# Designing a minibinder against a bacterial DUF222 protein

The target is a bacterial protein containing DUF222, a domain of unknown function. Its binding site combines a sheet and its exposed edge with nearby loops and helices, offering backbone hydrogen bonds, hydrophobic surface and scattered charges.

Target sequence: MTDLPDQQPNPDEPRPEPALPDQPLPEDPALAAAVLEIEAHVAQDGWDQPARLYALVDTAALVAQEPGLAAAMRIDGPGDDGSFTPIEQDGLPPGQALEEALQTIAWPDSVSGCAAVIERLVLPPGTDDEIPDDPTAAELFAREHPDRQEVRMVAGVTRAGASYCALRLRAHDDEQSVVNGTELVPGLLDLLHATLHDTHEHPHEHPHEQGPA

The binder has 92 residues, including four helices and two short strands.

Starting binder: GRRRLAERIFFYGFGDGMDAEDAQDLWDIFMRLLEDDADLREILEQLRKFLSDEEYERLRRLVNNPEEDDEEIRRQLIRAFVKVIGKYIYIR

Backbone model:
């Protein structure tokens, strides 16, 4: 028995995404699917997670070049043309900033993109003057602030320059409230793009060239 | 560079990179969106200056549609809000 809507969706039987999308259509559907898969997976683990990093590899290439790994991951075919398989990397050393770790990454050519998951504590405007200079004290100050809010960001990029993001607020922690889009968190996207392009030819074009304004 | 304090990998002062009035306005909207009985039309009008004309018109039609349920309107306002603040939440 399968109730999967794999033919055509019943009109309005389940509540679809809004009739008018609140973000641009994805320019790279495989990347968007990978980012959304990662977001849904990490959401199962709740909050207060450390940063997580993923390599994005072409599923067909993974199956062809690493059949043992593909079998271990239960990938039983070459997948859709152009699909990506996220492969989670080892965790960061305790206390290491994601930005610092990203500067040391050298992705093999077989890695077509990358993605990261981070959580941020957000404090009210004007709080900057109250934050201790010491990093450990600053972390404690933020974690104990009564007005803190919490955001989880998932962002992915490809060597071709595509990007996609998903954001979730802890205060509205449900699937329907997740926000998706291509350039929701430009600062994180810039860091991720740099890990793919700093050791290779630097294109003069921006990561979103196929969708110019 | 000098972008640490704290390496800020898990902290971001809301509104860094925008003027202080806008930051306070967005924070007030954030707090309003946490309330179960918030006036959704008022929230949309507070968001107006941060939205493109196209996005504002889309949301205005939803808010004014008597057949649309308030929970879905709230979710759409939350999504619009998060889209606005996303570029300001992360500091590297």
């Amino acid at each position: 028995m399968t109730d999967l809507p794999d033919q055509q969706p019943n009109p309005d039987e389940p509540r679809p995404e809004p009739a008018l999308p609140d973000q641009p259509l994805p320019e790279d559907p495989a990347l968007a699917a990978a980012v959304l898969e990662i977001e849904a997976h990490v959401a199962q683990d709740g909050w207060d997670q450390p940063a997580r990093l993923y390599a994005l590899v072409d599923t067909a290439a993974l199956v062809a070049q690493e059949p043992g790994l593909a079998a271990a991951m239960r990938i039983d075919g070459p997948g859709d043309d152009g699909s990506f398989t996220p492969i989670e990397q080892d965790g960061l050393p305790p206390g290491q900033a994601l930005e610092e770790a990203l500067q040391t990454i050298a992705w093999p050519d077989s890695v077509s993109g990358c993605a990261a998951v981070i959580e941020r504590l957000v404090l009210p405007p004007g709080t900057d003057d109250e934050i201790p200079d010491d990093p450990t004290a600053a972390e404690l100050f933020a974690r104990e602030h009564p007005d803190r809010q919490e955001v989880r960001m998932v962002a992915g990029v490809t060597r071709a320059g595509a990007s996609y993001c998903a954001l979730r607020l802890r205060a509205h922690d449900d699937e329907q409230s997740v926000v998706n889009g291509t350039e929701l968190v430009p600062g994180l996207l810039d860091l991720l793009h740099a890990t793919l392009h700093d050791t290779h030819e630097h294109p003069h074009e921006h990561p979103h060239e196929q969708g110019p304004a | 560079g000098r972008r640490r304090l704290a390496e800020r990998i898990f902290f971001y002062g809301f509104g860094d990179g925008m003027d202080a009035e806008d930051a306070q306005d967005l924070w007030d909207i954030f707090m309003r969106l946490l309330e179960d009985d918030a006036d959704l039309r008022e929230i949309l009008e507070q968001l107006r200056k941060f939205l493109s004309d196209e996005e504002y018109e889309r949301l205005r039609r939803l808010v004014n549609n008597p057949e649309e349920d308030d929970e879905e309107i709230r979710r759409q306002l939350i999504r619009a809000f998060v889209k606005v603040i996303g570029k300001y939440i992360y500091i590297r």

All structures and binding effects described here are computed, and none is measured. Each round makes one or two substitutions in the working design, the best version so far.

Initially, binder strand 1 pairs with the target backbone at L121 and L123, and helix 1 lies against target P125 and Q149. Binder helix 4 runs across target L167, L169 and V179, while strand 2 reaches toward target E99 and L191.

## Helix 4, strand 2 and the flanking contacts

Round 1 combines R79D and R92I. In helix 4, binder R79 forms a salt bridge with target D22, hydrogen-bonds to the Q176 backbone and packs against V179. In strand 2, binder R92 rests on target E99 and L191.

The variant's predicted affinity sinks below that of the working design, and no reliable bound arrangement emerges. Aspartate is short and would place a negative charge near target D22, a plausible penalty, although R92I may also contribute.

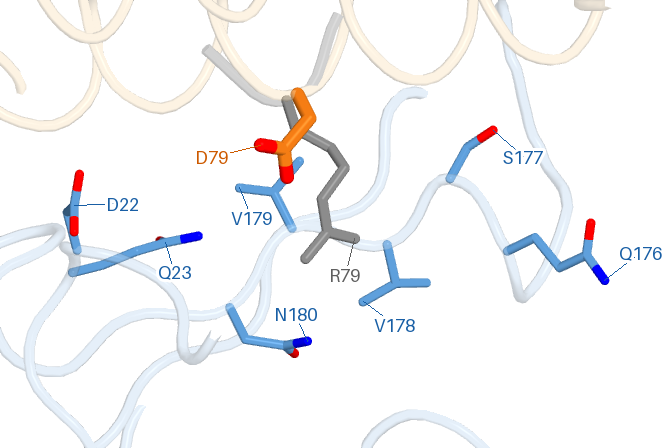
R79D near target D22, Q176 and V179, with the old side chain gray, the new one orange and target residues blue. Each close-up shows one of several predicted models, with close polar atoms joined by dashes; the text counts only contacts that most of the models share.

Round 2 pairs G86L with Y90M. Binder G86, in helix 4, only grazes target L167, L184 and V185. Binder Y90, in strand 2, covers target E99, I118, G187, L188 and L191.

With both in place, modelled binding is weaker, and the binder's placement is uncertain. Leucine may crowd a spot where glycine allows a close approach, or methionine may be a poor replacement for a flat ring.

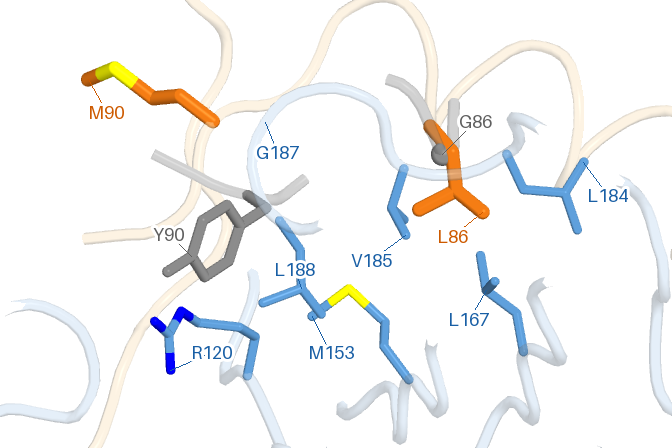
Y90M and G86L, overlaid on the earlier pose, near target L167, L184, V185 and L188.

Round 3 tries W27V and R92W. Binder W27, in helix 1, spreads over target L123, P124, P125 and Q149, while binder R92 touches target E99 and L191.

Relative to the working design, the pair greatly weakens the predicted association and leaves no trustworthy pose. Proline rings pack well against aromatic faces, and valine offers little of tryptophan's surface. That loss is a likely cause, but this is also a second unfavorable pair that removes R92.

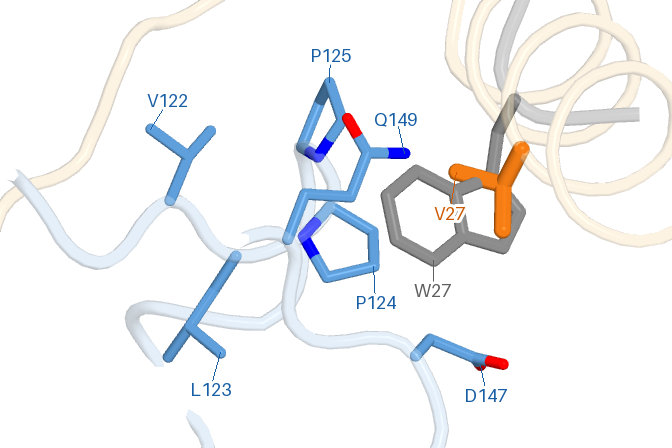
W27V beside target L123, P124, P125 and Q149.

Round 4 makes R75A alone. Binder R75, in helix 4, lies against target Q176.

With alanine in place, the target is predicted to be engaged less well, and the complex cannot be modelled with confidence. Here the effect belongs to one position. Arginine's length and polar tip probably suit the target glutamine, which a methyl group would struggle to reach.

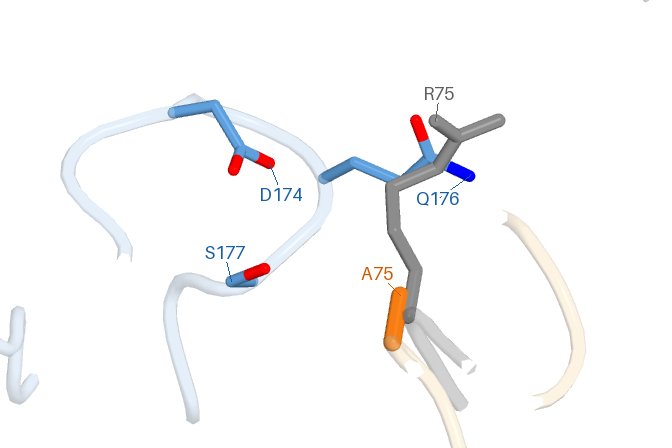
R75A near target D174, Q176 and S177.

Round 5 combines A6E with Y90W. Binder A6 is a loop residue without a lasting target contact, and Y90 occupies the target patch around I118 and L188.

As a result, computed affinity is lost. E6 remains unengaged, while W90 retains the tyrosine's partners and adds target R120. The binder shifts, bringing its L34 onto target A171 and taking its R58 off target L20. The larger ring may disturb the overall fit, but the contacts give no clear explanation.

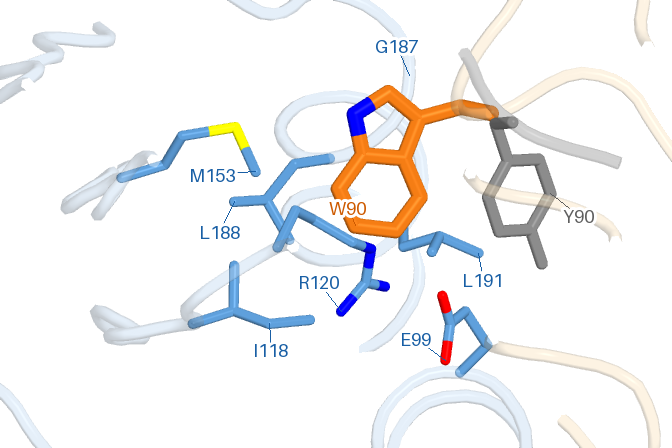
Y90W among target E99, I118, R120 and L188, with the old binder overlaid on the new pose.

Round 6 introduces G13R and Y90E. Binder G13, in strand 1, brushes target L123 and D128, and Y90 still covers its largely hydrophobic patch.

This variant's predicted affinity falls below the working design's, with no dependable pose. Glutamate would bring a negative charge beside target E99 and the leucines, while arginine might crowd the strand. All three replacements of Y90 have fared worse, though each had a companion substitution.

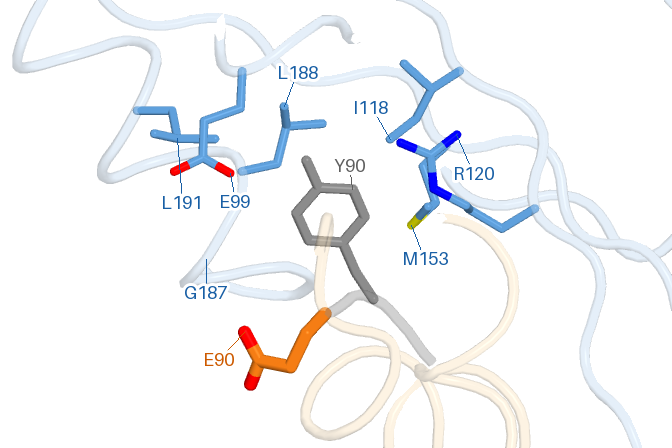
Y90E near target E99, I118, L188 and L191.

## The target's proline loop and the surface around V179

Round 7 tests Q24E. Binder Q24, in helix 1, makes only glancing contact with target P125.

With Q24E in place, modelled binding is stronger, and the variant becomes the working design. E24 packs against target P125, and a shift in pose brings binder L5 onto target P135 and binder F10 onto target L121. Proline offers no charged partner, so the benefit may come from how the whole binder settles.

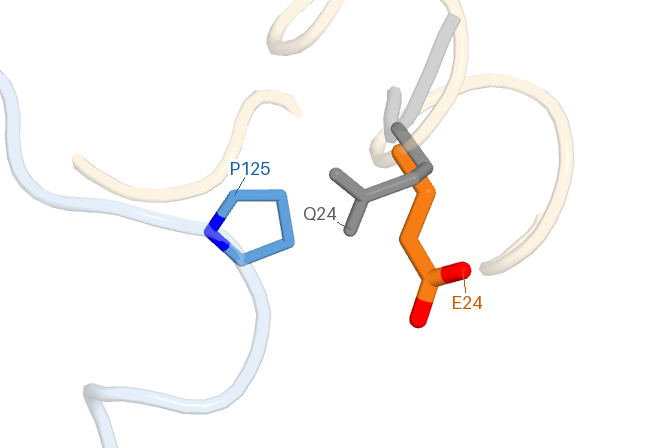
Q24E beside target P125.

Round 8 combines K49R and R79K. Binder K49, in helix 2, has no consistent target partner. Binder R79 packs against target V179 and D22, forming a salt bridge with the latter.

The pair strengthens the predicted association, and both substitutions are kept. R49 stays clear of the target. K79 retains target V179 without the salt bridge, and binder R75 gains contact with target S177. Unlike the earlier aspartate, lysine preserves a long, positively charged side chain, which may matter more than that particular bridge. Its effect is not separated from that of K49R.

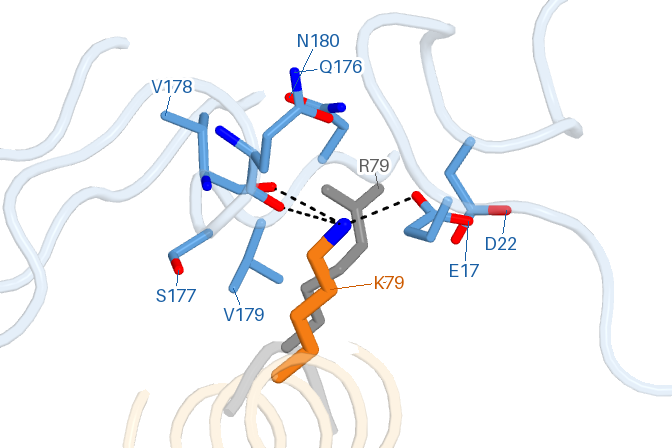
R79K near target D22, Q176, S177 and V179.

## The two binder strands and their surroundings

Round 9 makes K87H and I89M. Binder K87, in helix 4, rests on target P186, and binder I89, in strand 2, packs against target R120 and M153.

With these in place, the target is predicted to be engaged far less well. H87 has no stable contact, and M89 only skims target V122 and V151. In the shifted pose, binder I9 gains target R120 and Y90 gains target G187, but binder L33 and L34 leave target H172, and R75 leaves target S177. Looser packing at either substituted position could plausibly unseat these distant contacts.

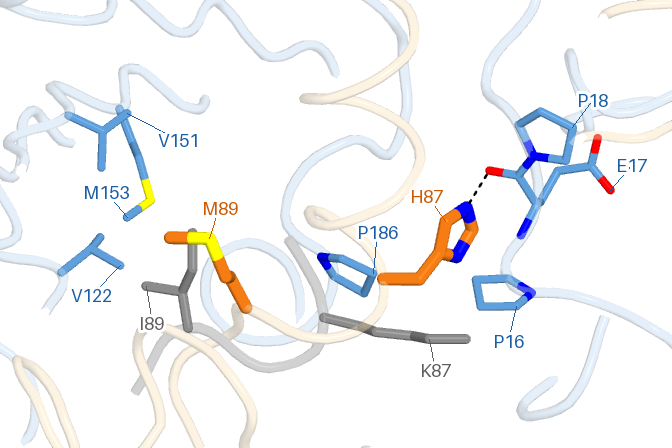
I89M and K87H near target V122, V151, M153 and P186.

Round 10 tries Y12V in strand 1, where binder Y12 currently packs against target D128.

Computed affinity drops as a result. V12 still touches target D128, but the binder moves. Its R2 gains target P135, while its K87 leaves target P186, and backbone hydrogen bonds from binder L33 to target H172 and binder I91 to target R120 disappear. Valine generally suits strands, so the tyrosine's size or hydroxyl group probably helps position the binder.

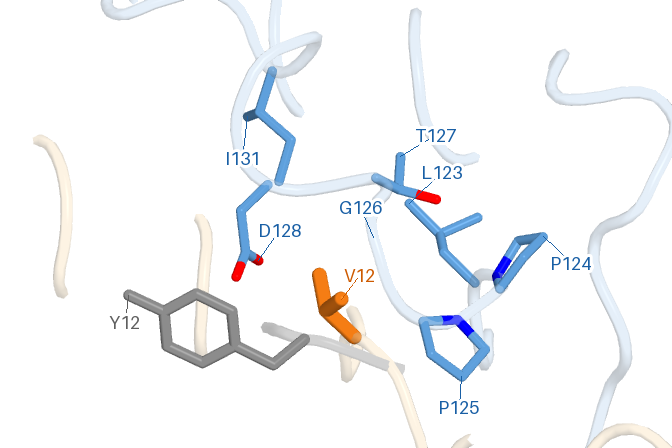
Y12V near target L123, P125, D128 and I131.

Round 11 makes R61A in helix 3, where binder R61 has no persistent contact with the target.

The variant's predicted affinity stays about level, and the working design is retained. A61 is equally unengaged. Binder R58 gains target L20 and I89 gains target V151, while the bond between binder L33 and target H172 is lost. A neutral result is reasonable for a side chain outside the interface, and shows that contacts can change without an overall effect.

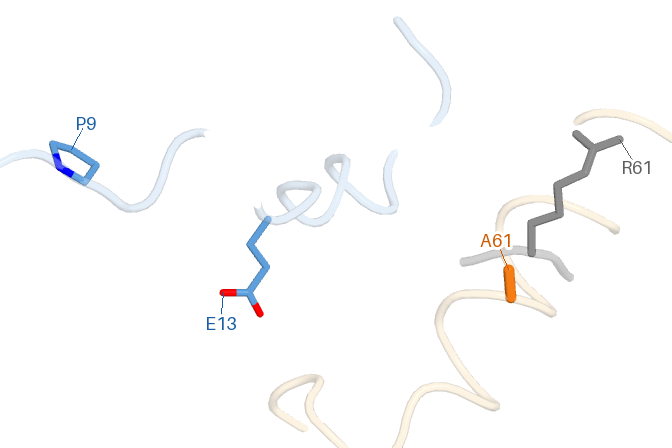
R61A with target P9 and E13.

Round 12 pairs I9G with I89L. Binder I9, in the loop before strand 1, touches target E139, and binder I89 lies on target R120 and M153.

With both in place, modelled binding is stronger, so both are carried forward. G9 and L89 each form a backbone hydrogen bond with target R120, and L89 packs against target V151 and M153. As the pose adjusts, binder K87 pairs with the target L184 backbone and Y90 gains target R120 and G187, while binder I91 loses its contacts with target R120, M153 and G187.

Glycine may let the loop bend toward the target, and branched leucine may fit better than the methionine tried earlier. Neither can be credited alone.

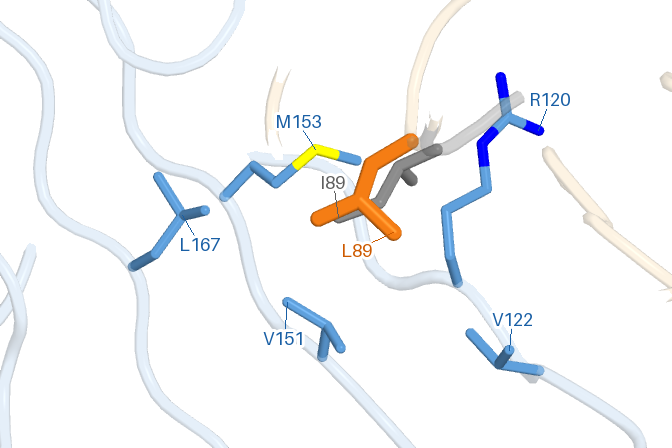
I89L among target R120, V122, V151 and M153.

Round 13 tests F11Y in strand 1. Binder F11 now packs against target R120 and V122 and pairs with the backbone of target L121.

Adding this hydroxyl group strengthens the predicted association, giving a new working design. Y11 packs against target L121, L123 and I131. Binder F10 and Y12 take over backbone pairing with target L121, and Y12 also meets target R120, although binder A23 leaves target P125. Tyrosine's polar tip may favor a different ring position, and with it a better strand alignment.

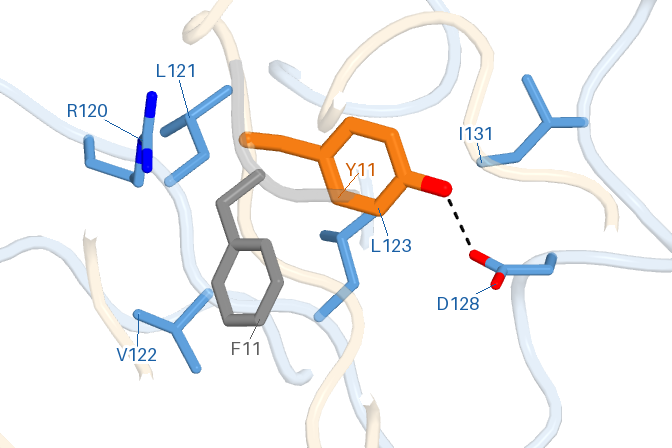
F11Y near target R120, L121, L123 and I131.

## The face of helix 4 and the amino-terminal loop

Round 14 combines I78S and K79W in helix 4. Binder I78 packs against target H172. Binder K79 now hydrogen-bonds to the target Q176 backbone and lies along S177 and V179.

With this pair, predicted engagement of the target is much worse. S78 only grazes target V179, and W79 keeps V179 alone. The binder shifts, and although its L34 gains target A171, its R75, V82 and H-bonding lysine site are less well connected: R75 leaves target S177, V82 leaves target L169, and K83 also leaves target V179. Removing a hydrophobic support while replacing a flexible cation with a rigid ring probably spoils the seating of the helix.

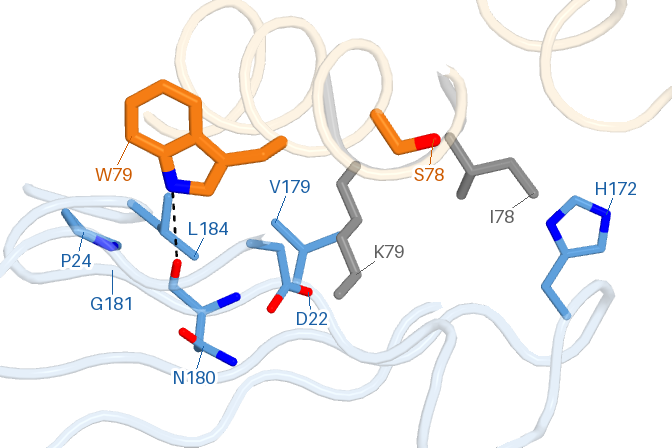
K79W and I78S near target D22, H172, V179 and L184.

Round 15 makes L5E and K83I. Binder L5, in the amino-terminal loop, touches target I131 and A138, and binder K83, in helix 4, touches target V179 and L184.

Computed affinity is essentially neither gained nor lost, and the pair is not kept. The binder adopts a different pose in which E5 has no regular partner and I83 retains only target V179. The lost contacts may be dispensable, or the new pose may compensate for them.

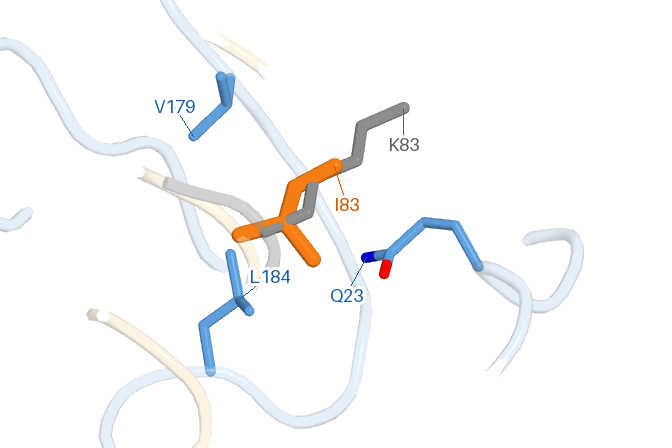
K83I near target Q23, V179 and L184, with the old binder overlaid on the new pose.

Round 16 introduces F10R and K83H. Binder F10, just before strand 1, pairs with the target L121 backbone and touches target E139. Binder K83 again starts on target V179 and L184.

The variant's predicted affinity rises above the working design's, and both substitutions are kept. R10 packs against target A97 and R120, while H83 keeps target V179. With a shift in pose, binder Y12 hydrogen-bonds to target E99 and packs against E99 and I118. Binder L5 loses target A138, and F14 loses target V122 and its backbone bond to L123.

Histidine retains the same contact as isoleucine did in the neutral round. This suggests, without proving, that F10R and the repositioned Y12 supply the gain.

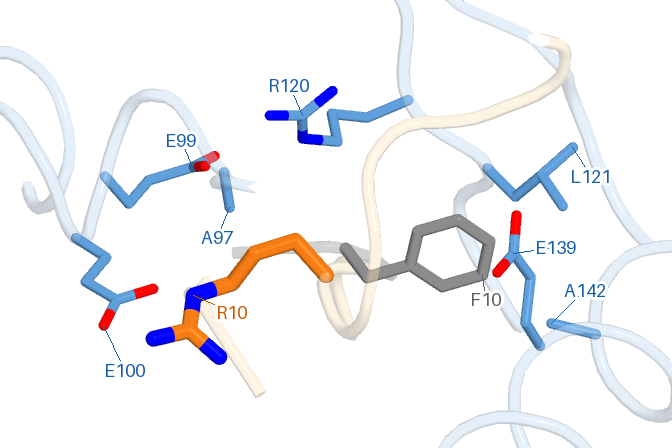
F10R near target A97, E99, R120 and E139.

## The resulting interface

The best design overall comes from round 16 and carries I9G, F10R, F11Y, Q24E, K49R, R79K, K83H and I89L. Its predicted binding is far better than the starting design's, and its interface is modelled with confidence.

Final binder: GRRRLAERGRYYGFGDGMDAEDAEDLWDIFMRLLEDDADLREILEQLRRFLSDEEYERLRRLVNNPEEDDEEIRRQLIKAFVHVIGKYLYIR

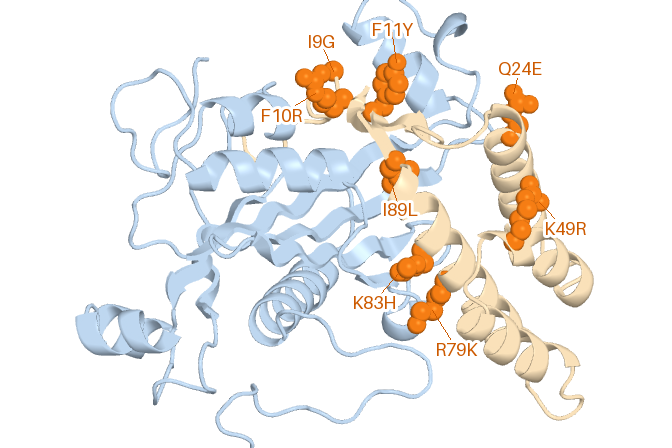
The whole final complex, with the target pale blue, the binder pale orange and side chains that differ from the start as orange spheres.

The predictions favor a binder strand that pairs with target L121 and L123 and carries tyrosines at positions 11 and 12, the best-supported side chains because each was tested alone. Binder Y11 covers target L121, L123 and I131. Binder Y12 hydrogen-bonds to target E99 and packs against I118, R120, M153 and V185. Nearby, binder E7 forms a salt bridge with target R120, and G9 and R10 belong to favorable pairs.

In helix 1, the predictions favor glutamate at binder position 24, against target P125, and appear to favor the broad ring of W27 over target P124, P125 and Q149. Helix 4 seems to need long, basic side chains at 75 and 79 for target Q176 and S177, hydrophobic ones at 78 and 82 for target H172, L167, L169 and V179, and a small residue at 86.

In strand 2, the favored design has L89 on target V122 and retains Y90 and R92. These two end up bonding to target D128, while binder I91 lies on target E99 and G187, so their roles depend on the pose.

The predictions argue most directly against Y12V and R75A. With less certainty, because the substitutions came in pairs, they disfavor shrinking W27 or I78, placing an acid or a bulky ring at 79, enlarging G13 or G86, combining K87H with I89M, and replacing Y90 or R92.